# Designing a minibinder against GrpE

A phenylalanine lies on one of the helices of this site, in a largely nonpolar surface bordered by charged residues and a short loop. The target is protein GrpE from Bacillaceae, and the binder is an 80-residue minibinder.

Target sequence: MEEKDITNDEAKHEAGTEEANAAEEKPENDNNEVEAKDKQEETAKEAEEIAELKASLEKTTKEKEEFYERLLRLQAEFDNYKKRTLKEKQADQKYKAQELVTALLPVLDNFERALQVKATEETKSLLDGITMVYRQFLDALKEQGVSVIESVGKEFDPNFHHAVMQAEVEDKPSNTVIEELQKGYMLKDRVIRPAMVKVNK

Starting design: SKEEERKLIKNAFIKLILKAVIPKVKDPKTKKSLEELYEEIDNKDLTIEEAKELLEKYREKNKGDKVIDFIVEIALIFLQ

The two are predicted to dock like this:
Amino acid sequence: MEEKDITNDEAKHEAGTEEANAAEEKPENDNNEVEAKDKQEETAKEAEEIAELKASLEKTTKEKEEFYERLLRLQAEFDNYKKRTLKEKQADQKYKAQELVTALLPVLDNFERALQVKATEETKSLLDGITMVYRQFLDALKEQGVSVIESVGKEFDPNFHHAVMQAEVEDKPSNTVIEELQKGYMLKDRVIRPAMVKVNK
Amino acid sequence: SKEEERKLIKNAFIKLILKAVIPKVKDPKTKKSLEELYEEIDNKDLTIEEAKELLEKYREKNKGDKVIDFIVEIALIFLQ
């Protein structure tokens, strides 16, 4: 932003330098028409040169003002561009992980199924190891702003839940989530996937 | 590519599971088989179908081994 050196000096060009004419020496002679005529032509030439310089100065001053106005407009446009670009960059940073996290949701679903595989005495410690990996993975996602949507026992909320089945459970309130069929997830304050639920009638 | 990303993710999680499970395996023969499986997945650029075939090969090669059968069942869930 260093192209504004041609700023606002027009008012300072009114300097009396335009009126500081070379002093004309007084003609002192007695009726030399040739000298008087030469002196008048010289004065007329000087007045014409001054008029041309004033016109040129005014033209240059006006051009300078026009360039200055163009520079101000360009600077304002650039500032608006910078402000918009910064705002877009901040939004991109907040949800930067969304594509990756969405790709990992099937892995989380696979862990849920894997943990339901029946273990024997021979494989119980192996299942415990897999459970530990699952918990470490969830903890890592939580640190990145991923959270599980609360569902069972809550009132159905279409912003967070997707009702795929109805139930008729006598001891539970109407519109209550009875069962979670698939976990839902959020990234920060954005729902990435709603929880798929069974809702009481 | 999206296909390569999915392949890398699935194979990475199978390797993580193997890495968590192998130290807990008591039978040395079973442990060695799982270590070999880990190395094949780690050293080769397997497609999802090739990984499934490899897992089934290990299950069949170690028929009757309850630990290998369990681990293959878990790993196949991740390749779905």

Structures and outcomes here are computed, not measured: each effect reflects how a predicted interface is rated.

That phenylalanine is the target's Phe111. The binder meets the site with helices 1 and 4. Residues numbered up to 80 below are the binder's, and higher numbers are the target's. Each round mutates the parent, meaning the best design so far, and is compared with it.

## Round 1

We begin with Leu16→Met/Ala20→Leu/Ile77→Val. On helix 1, Leu16 grazes Val133, and Ala20 grazes Gly129 and Val133. On helix 4, Ile77 rests against Asn110, Arg113 and Ala114.

The variant is a much poorer predicted binder. Met16 reaches Phe111 and Leu20 reaches Ile130, but Val77 loses Asn110, and the unchanged Val21 and Ile71 lose Ile130 and Leu126, respectively. Added bulk may shift helix 1, though no single mutation can be blamed.

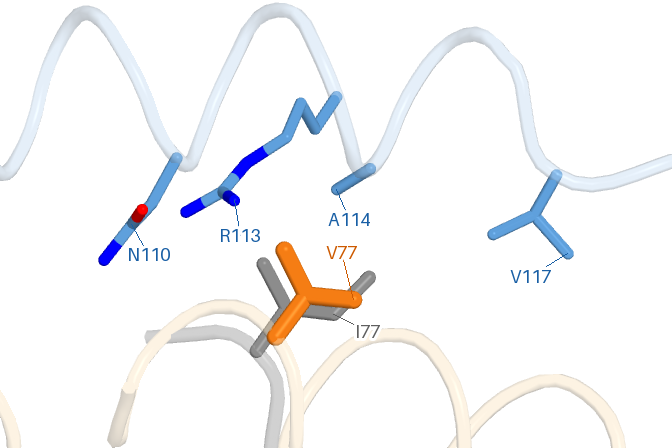
Ile77→Val beside target Asn110, Arg113 and Ala114, with the old side chain gray, the new one orange and target residues blue. The close-ups each come from a single predicted structure, whose polar contacts are dashed; only those that persist from model to model count as bonds in the text.

## Round 2

Next comes Ile9→Ser/Leu16→Glu/Lys24→Arg/Phe78→Tyr. Along helix 1, Ile9 contacts Leu104, Leu16 brushes Val133 and Lys24 lies against Gly129. Phe78, on helix 4, meets Val107, Asn110 and Phe111.

Together these are predicted to impair binding severely, and no reliable placement of the binder emerges. Serine, glutamate and the tyrosine hydroxyl all bring polarity to nonpolar surface, a plausible cause.

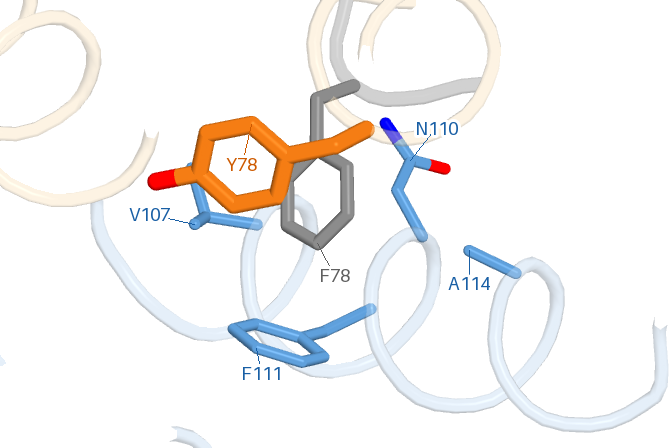
Phe78→Tyr with target Val107, Asn110, Phe111 and Ala114.

## Round 3

Ile9→Met/Phe13→Asp/Glu73→Met/Ile77→Leu alters both helices. Phe13 sits among Leu104, Val107, Phe111 and Phe137, with Ile9 also on Leu104. Glu73 leans on Val117, and Ile77 on Asn110, Arg113 and Ala114.

The set is predicted to be highly damaging, leaving the arrangement of the complex uncertain. Asp13 is the natural suspect, since burying a carboxylate among hydrophobic side chains is costly, but it is not tested alone.

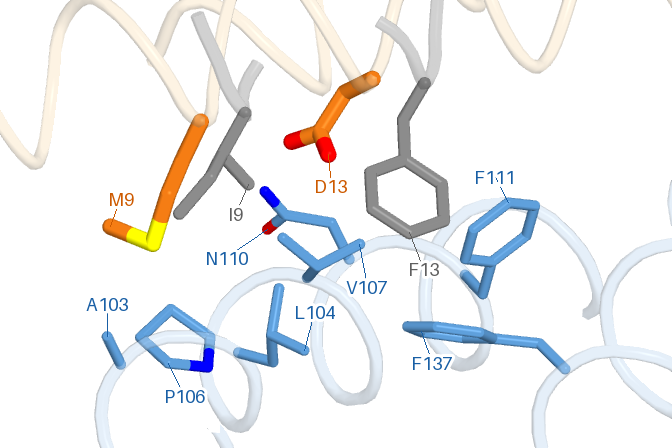
Phe13→Asp and Ile9→Met near target Leu104, Val107, Phe111 and Phe137.

## Round 4

Phe70→Trp/Ile71→Val/Ile77→Val/Gln80→Ala concerns helix 4 and the tail beyond it. Phe70 nestles among Val117, Thr123, Leu126 and Leu127, and Ile71 touches Leu126. Ile77 and Gln80 both meet Arg113, the latter through a hydrogen bond.

This is a poorer predicted binder. Trp70 keeps most of its neighbors, trades Val117 for Ile130 and hydrogen-bonds to the Lys118 backbone. Meanwhile Val71 and Ala80 lose steady contact, and Val77 loses Arg113. The pocket seems able to hold a larger ring, so the cost may lie in the shortened side chains.

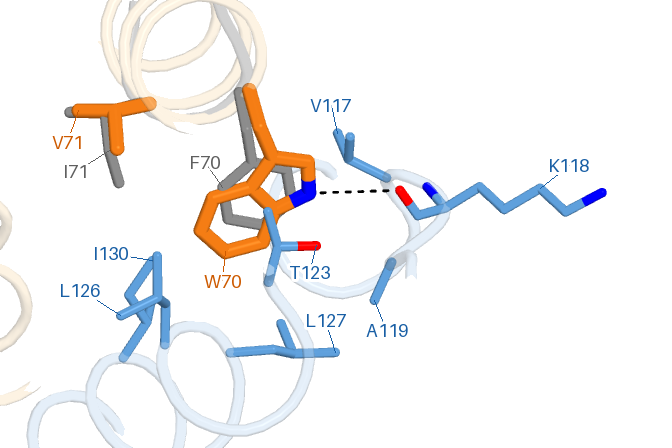
Phe70→Trp and Ile71→Val with target Val117, Lys118, Thr123, Leu126, Leu127 and Ile130.

## Round 5

Phe70→Leu is made alone, replacing the ring that lies between the loop residue Val117 and the helical Thr123, Leu126 and Leu127.

Predicted binding is greatly impaired, and the binder finds no dependable position. Hydrophobicity alone is evidently insufficient. Leucine probably cannot span the pocket as a broad, flat ring does.

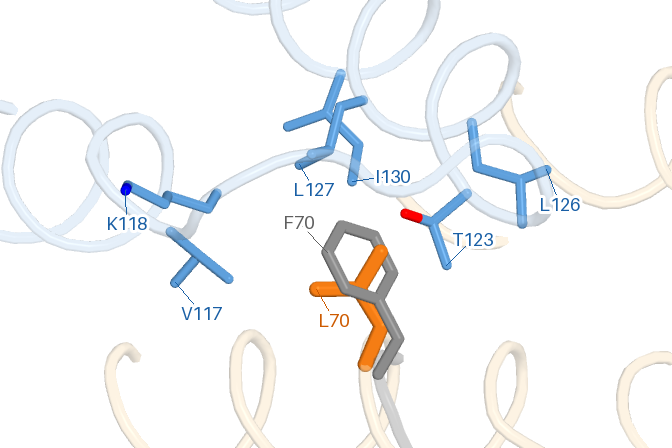
Phe70→Leu amid target Val117, Thr123, Leu126 and Leu127.

## Round 6

In Val25→Ala/Phe70→Asn/Glu73→Ala/Phe78→Ile, the loop residue Val25 starts with only a glancing contact to Leu126. Phe70 and Glu73 share Val117, while Phe78 covers Val107, Asn110 and Phe111.

The result is a far poorer predicted binder with no trustworthy docking geometry. Given round 5, losing the ring at 70 could be enough, so we learn little about the other mutations.

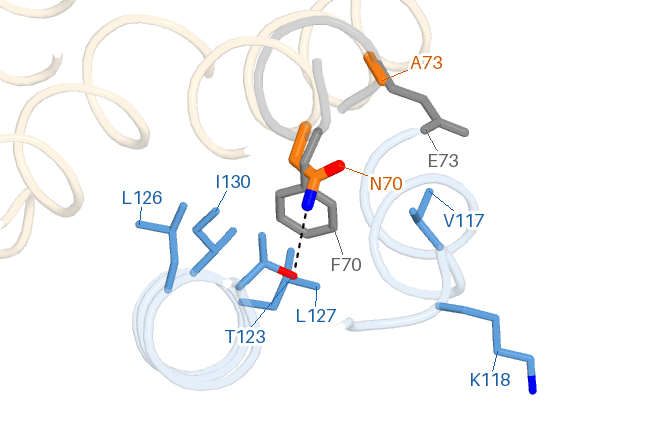
Phe70→Asn and Glu73→Ala near target Val117, Thr123, Leu126 and Leu127.

## Round 7

Ile71→Trp enlarges a helix 4 residue whose only target partner is Leu126.

The mutation is predicted to be damaging. Trp71 makes no lasting target contact. On helix 1, Ile17 gains Phe111 and Lys24 gains Ser125, while Val21 loses Ile130. The indole may be too bulky here, disturbing the neighboring helix without adding interface of its own.

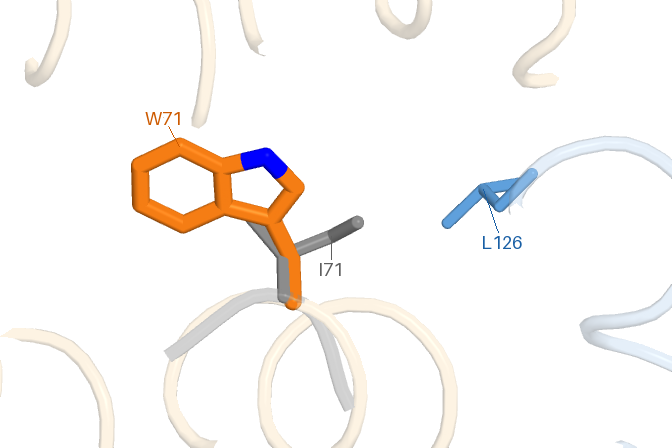
Ile71→Trp beside target Leu126.

## Round 8

Consider Ala20→Leu/Val25→Trp/Lys66→Ala/Phe78→Ile. The first three residues touch the target lightly: Ala20 at Gly129 and Val133, Val25 at Leu126, and Lys66 at Glu122 and Thr123. Phe78 sits firmly against Val107, Asn110 and Phe111.

The combination is predicted to impair binding heavily, and the binder's placement is unresolved. Crowding by Leu20 or Trp25 and loss of the ring beside Phe111 are all possible causes.

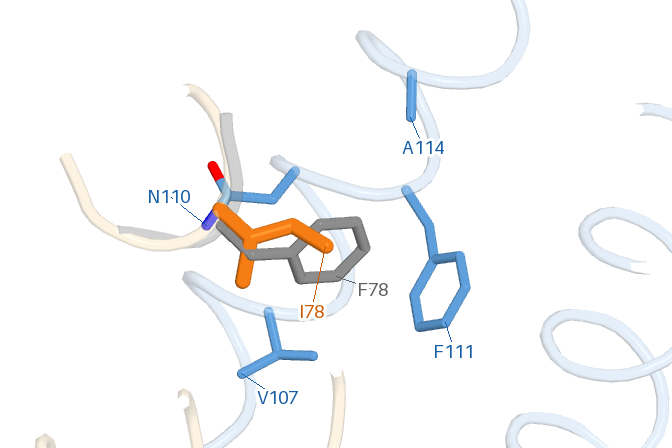
Phe78→Ile with target Val107, Asn110, Phe111 and Ala114, the variant being overlaid on the parent's pose.

## Round 9

Phe70→Asp changes only the residue cradled by Val117, Thr123, Leu126 and Leu127.

It is predicted to be severely damaging, with no credible bound arrangement. Aspartate would leave much of the pocket empty and put a charge among nonpolar groups.

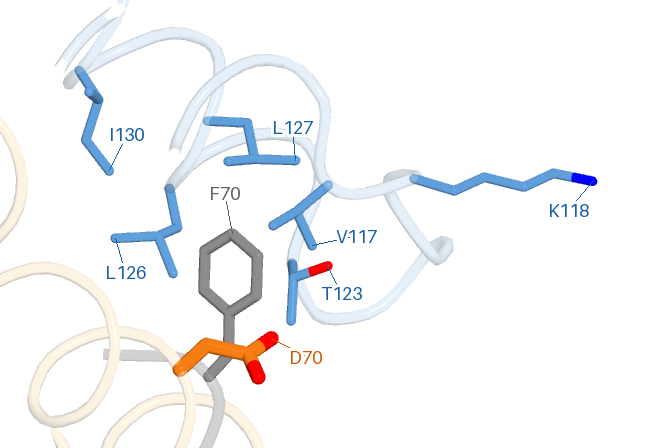
Phe70→Asp amid target Val117, Thr123, Leu126 and Leu127.

## Round 10

Ala20→Val adds two methyl groups to a helix 1 residue that just reaches Gly129 and Val133.

The variant is a better predicted binder and becomes the parent. Val20 now sits snugly on both residues, although Ile9 loses Leu104. Glycine leaves a hollow on a helix surface, and valine plausibly fills it without the crowding suspected for leucine.

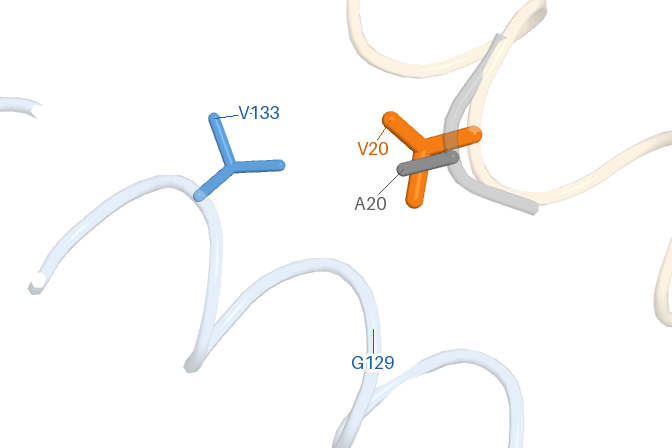
Ala20→Val facing target Gly129 and Val133.

## Round 11

Ile77→Lys places a long, charged side chain where helix 4 meets Asn110, Arg113 and Ala114.

A large impairment of binding is predicted, so the parent stays. Lys77 keeps Ala114 and reaches Val117 but leaves Asn110 and Arg113. Phe70 loses Leu126, and new contacts by Ile9 and the Phe78 backbone do not compensate. Repulsion from Arg113 and loss of isoleucine's compact packing are likely reasons.

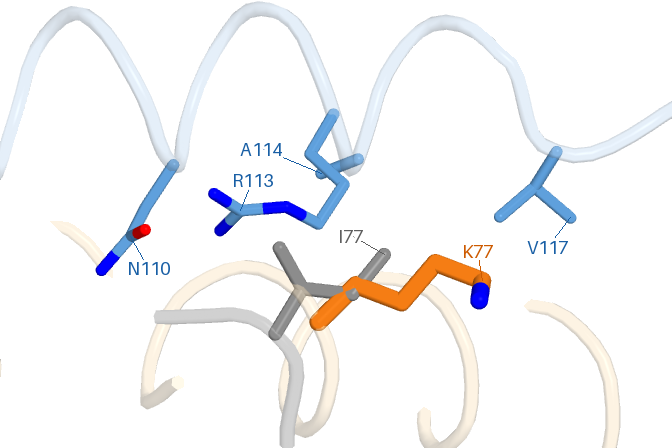
Ile77→Lys with target Asn110, Arg113, Ala114 and Val117.

## Round 12

Now take Val20→Ala/Lys24→Arg/Lys66→Glu/Ile71→Met. In the current parent, Val20 covers Gly129 and Val133, and Lys24 skims Ser125, Leu126 and Gly129. Lys66 forms a salt bridge with Glu122, and Ile71 grazes Leu126.

The set is predicted to be advantageous and is carried forward, undoing the mutation from round 10. Arg24 hydrogen-bonds to the Ser125 backbone and lies on Leu126 and Gly129. Glu66 hydrogen-bonds to Thr120 and rests against Thr120 and Glu122. Ala20 returns to light contact, and Met71 has no steady partner. Elsewhere, Ile9 regains Leu104, Ile17 gains Phe111 and Phe70 gains Ile130.

These additions may outweigh the lost salt bridge and valine packing, but the credit cannot be divided.

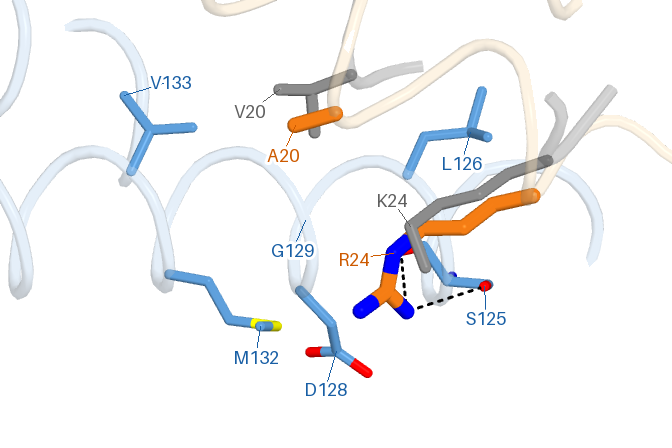
Lys24→Arg and Val20→Ala near target Ser125, Leu126, Gly129 and Val133.

## Round 13

Phe13→Leu/Val67→Leu/Phe70→Val/Ile77→Val keeps every position nonpolar. Phe13 meets Val107, Phe111 and Phe137, and Val67 meets Leu126. Phe70 occupies its pocket, now including Ile130, and Ile77 spans Asn110, Arg113 and Ala114.

This variant is a much poorer predicted binder, with no well-defined docking. Removing both rings probably leaves gaps that smaller aliphatic groups cannot fill, consistent with round 5.

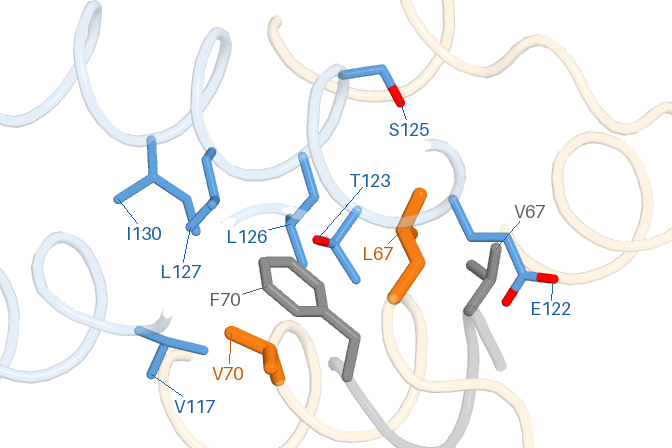
Phe70→Val and Val67→Leu near target Val117, Thr123, Leu126, Leu127 and Ile130.

## Round 14

Among the residues changed in Lys63→Pro/Val67→Thr/Ala75→Leu, only Val67 steadily touches the target, at Leu126. Lys63 is in a loop, and Ala75 is on helix 4.

The mutations are predicted to improve binding, giving a new parent. Thr67 keeps Leu126, while Pro63 and Leu75 have no steady target partners. Phe78 gains Ala114, and Ile17 loses Ile130. These contacts do not explain the gain. Proline might stiffen the loop, or leucine might firm up the binder's own packing.

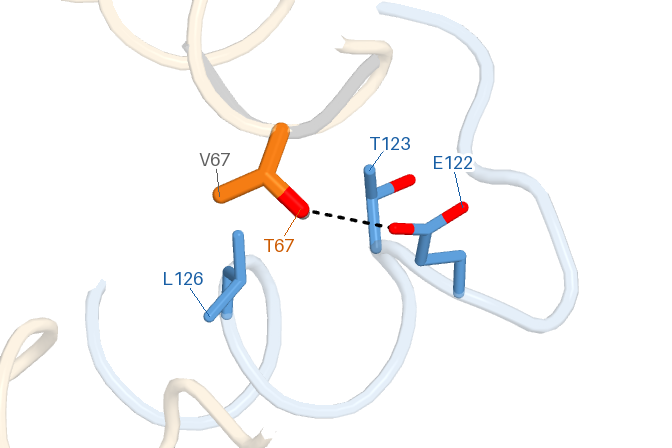
Val67→Thr with target Glu122, Thr123 and Leu126.

## Round 15

Thr47→Ser removes a methyl group from a loop residue with no steady target contact.

The mutation is predicted to be tolerated, with essentially no change, and the parent is kept. Ser47 also lies away from the interface, which probably explains the neutral result.

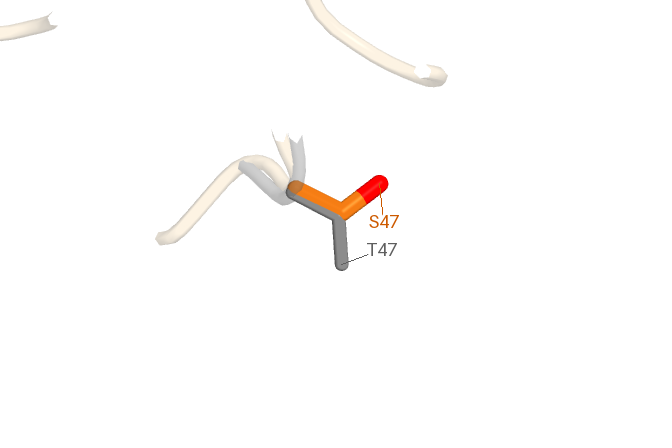
Thr47→Ser, with no target residue close enough to draw.

## The final design

The best design comes from round 14 and differs from the start by Lys24→Arg/Lys63→Pro/Lys66→Glu/Val67→Thr/Ile71→Met/Ala75→Leu. It is a far better predicted binder than the starting design, and its interface is modelled with confidence. In this model, Lys2 forms a salt bridge with Glu99 and Met71 touches Leu126, while Glu66 sits close to the like-charged Glu122.

Final sequence: SKEEERKLIKNAFIKLILKAVIPRVKDPKTKKSLEELYEEIDNKDLTIEEAKELLEKYREKNPGDETIDFMVEILLIFLQ

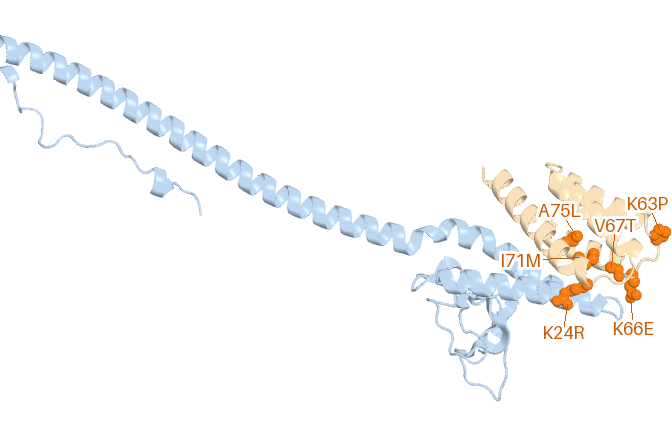
The final complex, with the target pale blue, the binder pale orange and side chains that differ from the start shown as orange spheres.

## What this target wants

The predictions favor an aromatic ring at binder position 70, in the pocket formed by Val117, Thr123, Leu126, Leu127 and Ile130. Phenylalanine is the best-supported choice. They also favor keeping Phe13 and Phe78 against Val107 and Phe111, although those positions are only changed alongside others. Compact hydrophobic residues complete the modelled interface, notably Ile74 on Ala114, Val117 and Ile130, and Ile77 beside Arg113.

Opposite Gly129, alanine or valine suits position 20. At the rim, the favored combination includes Arg24 and Glu66, which hydrogen-bond to the Ser125 backbone and Thr120. The predictions argue against leucine or aspartate at 70, lysine at 77 and tryptophan at 71, and more tentatively against polar groups on the nonpolar patch around Phe111.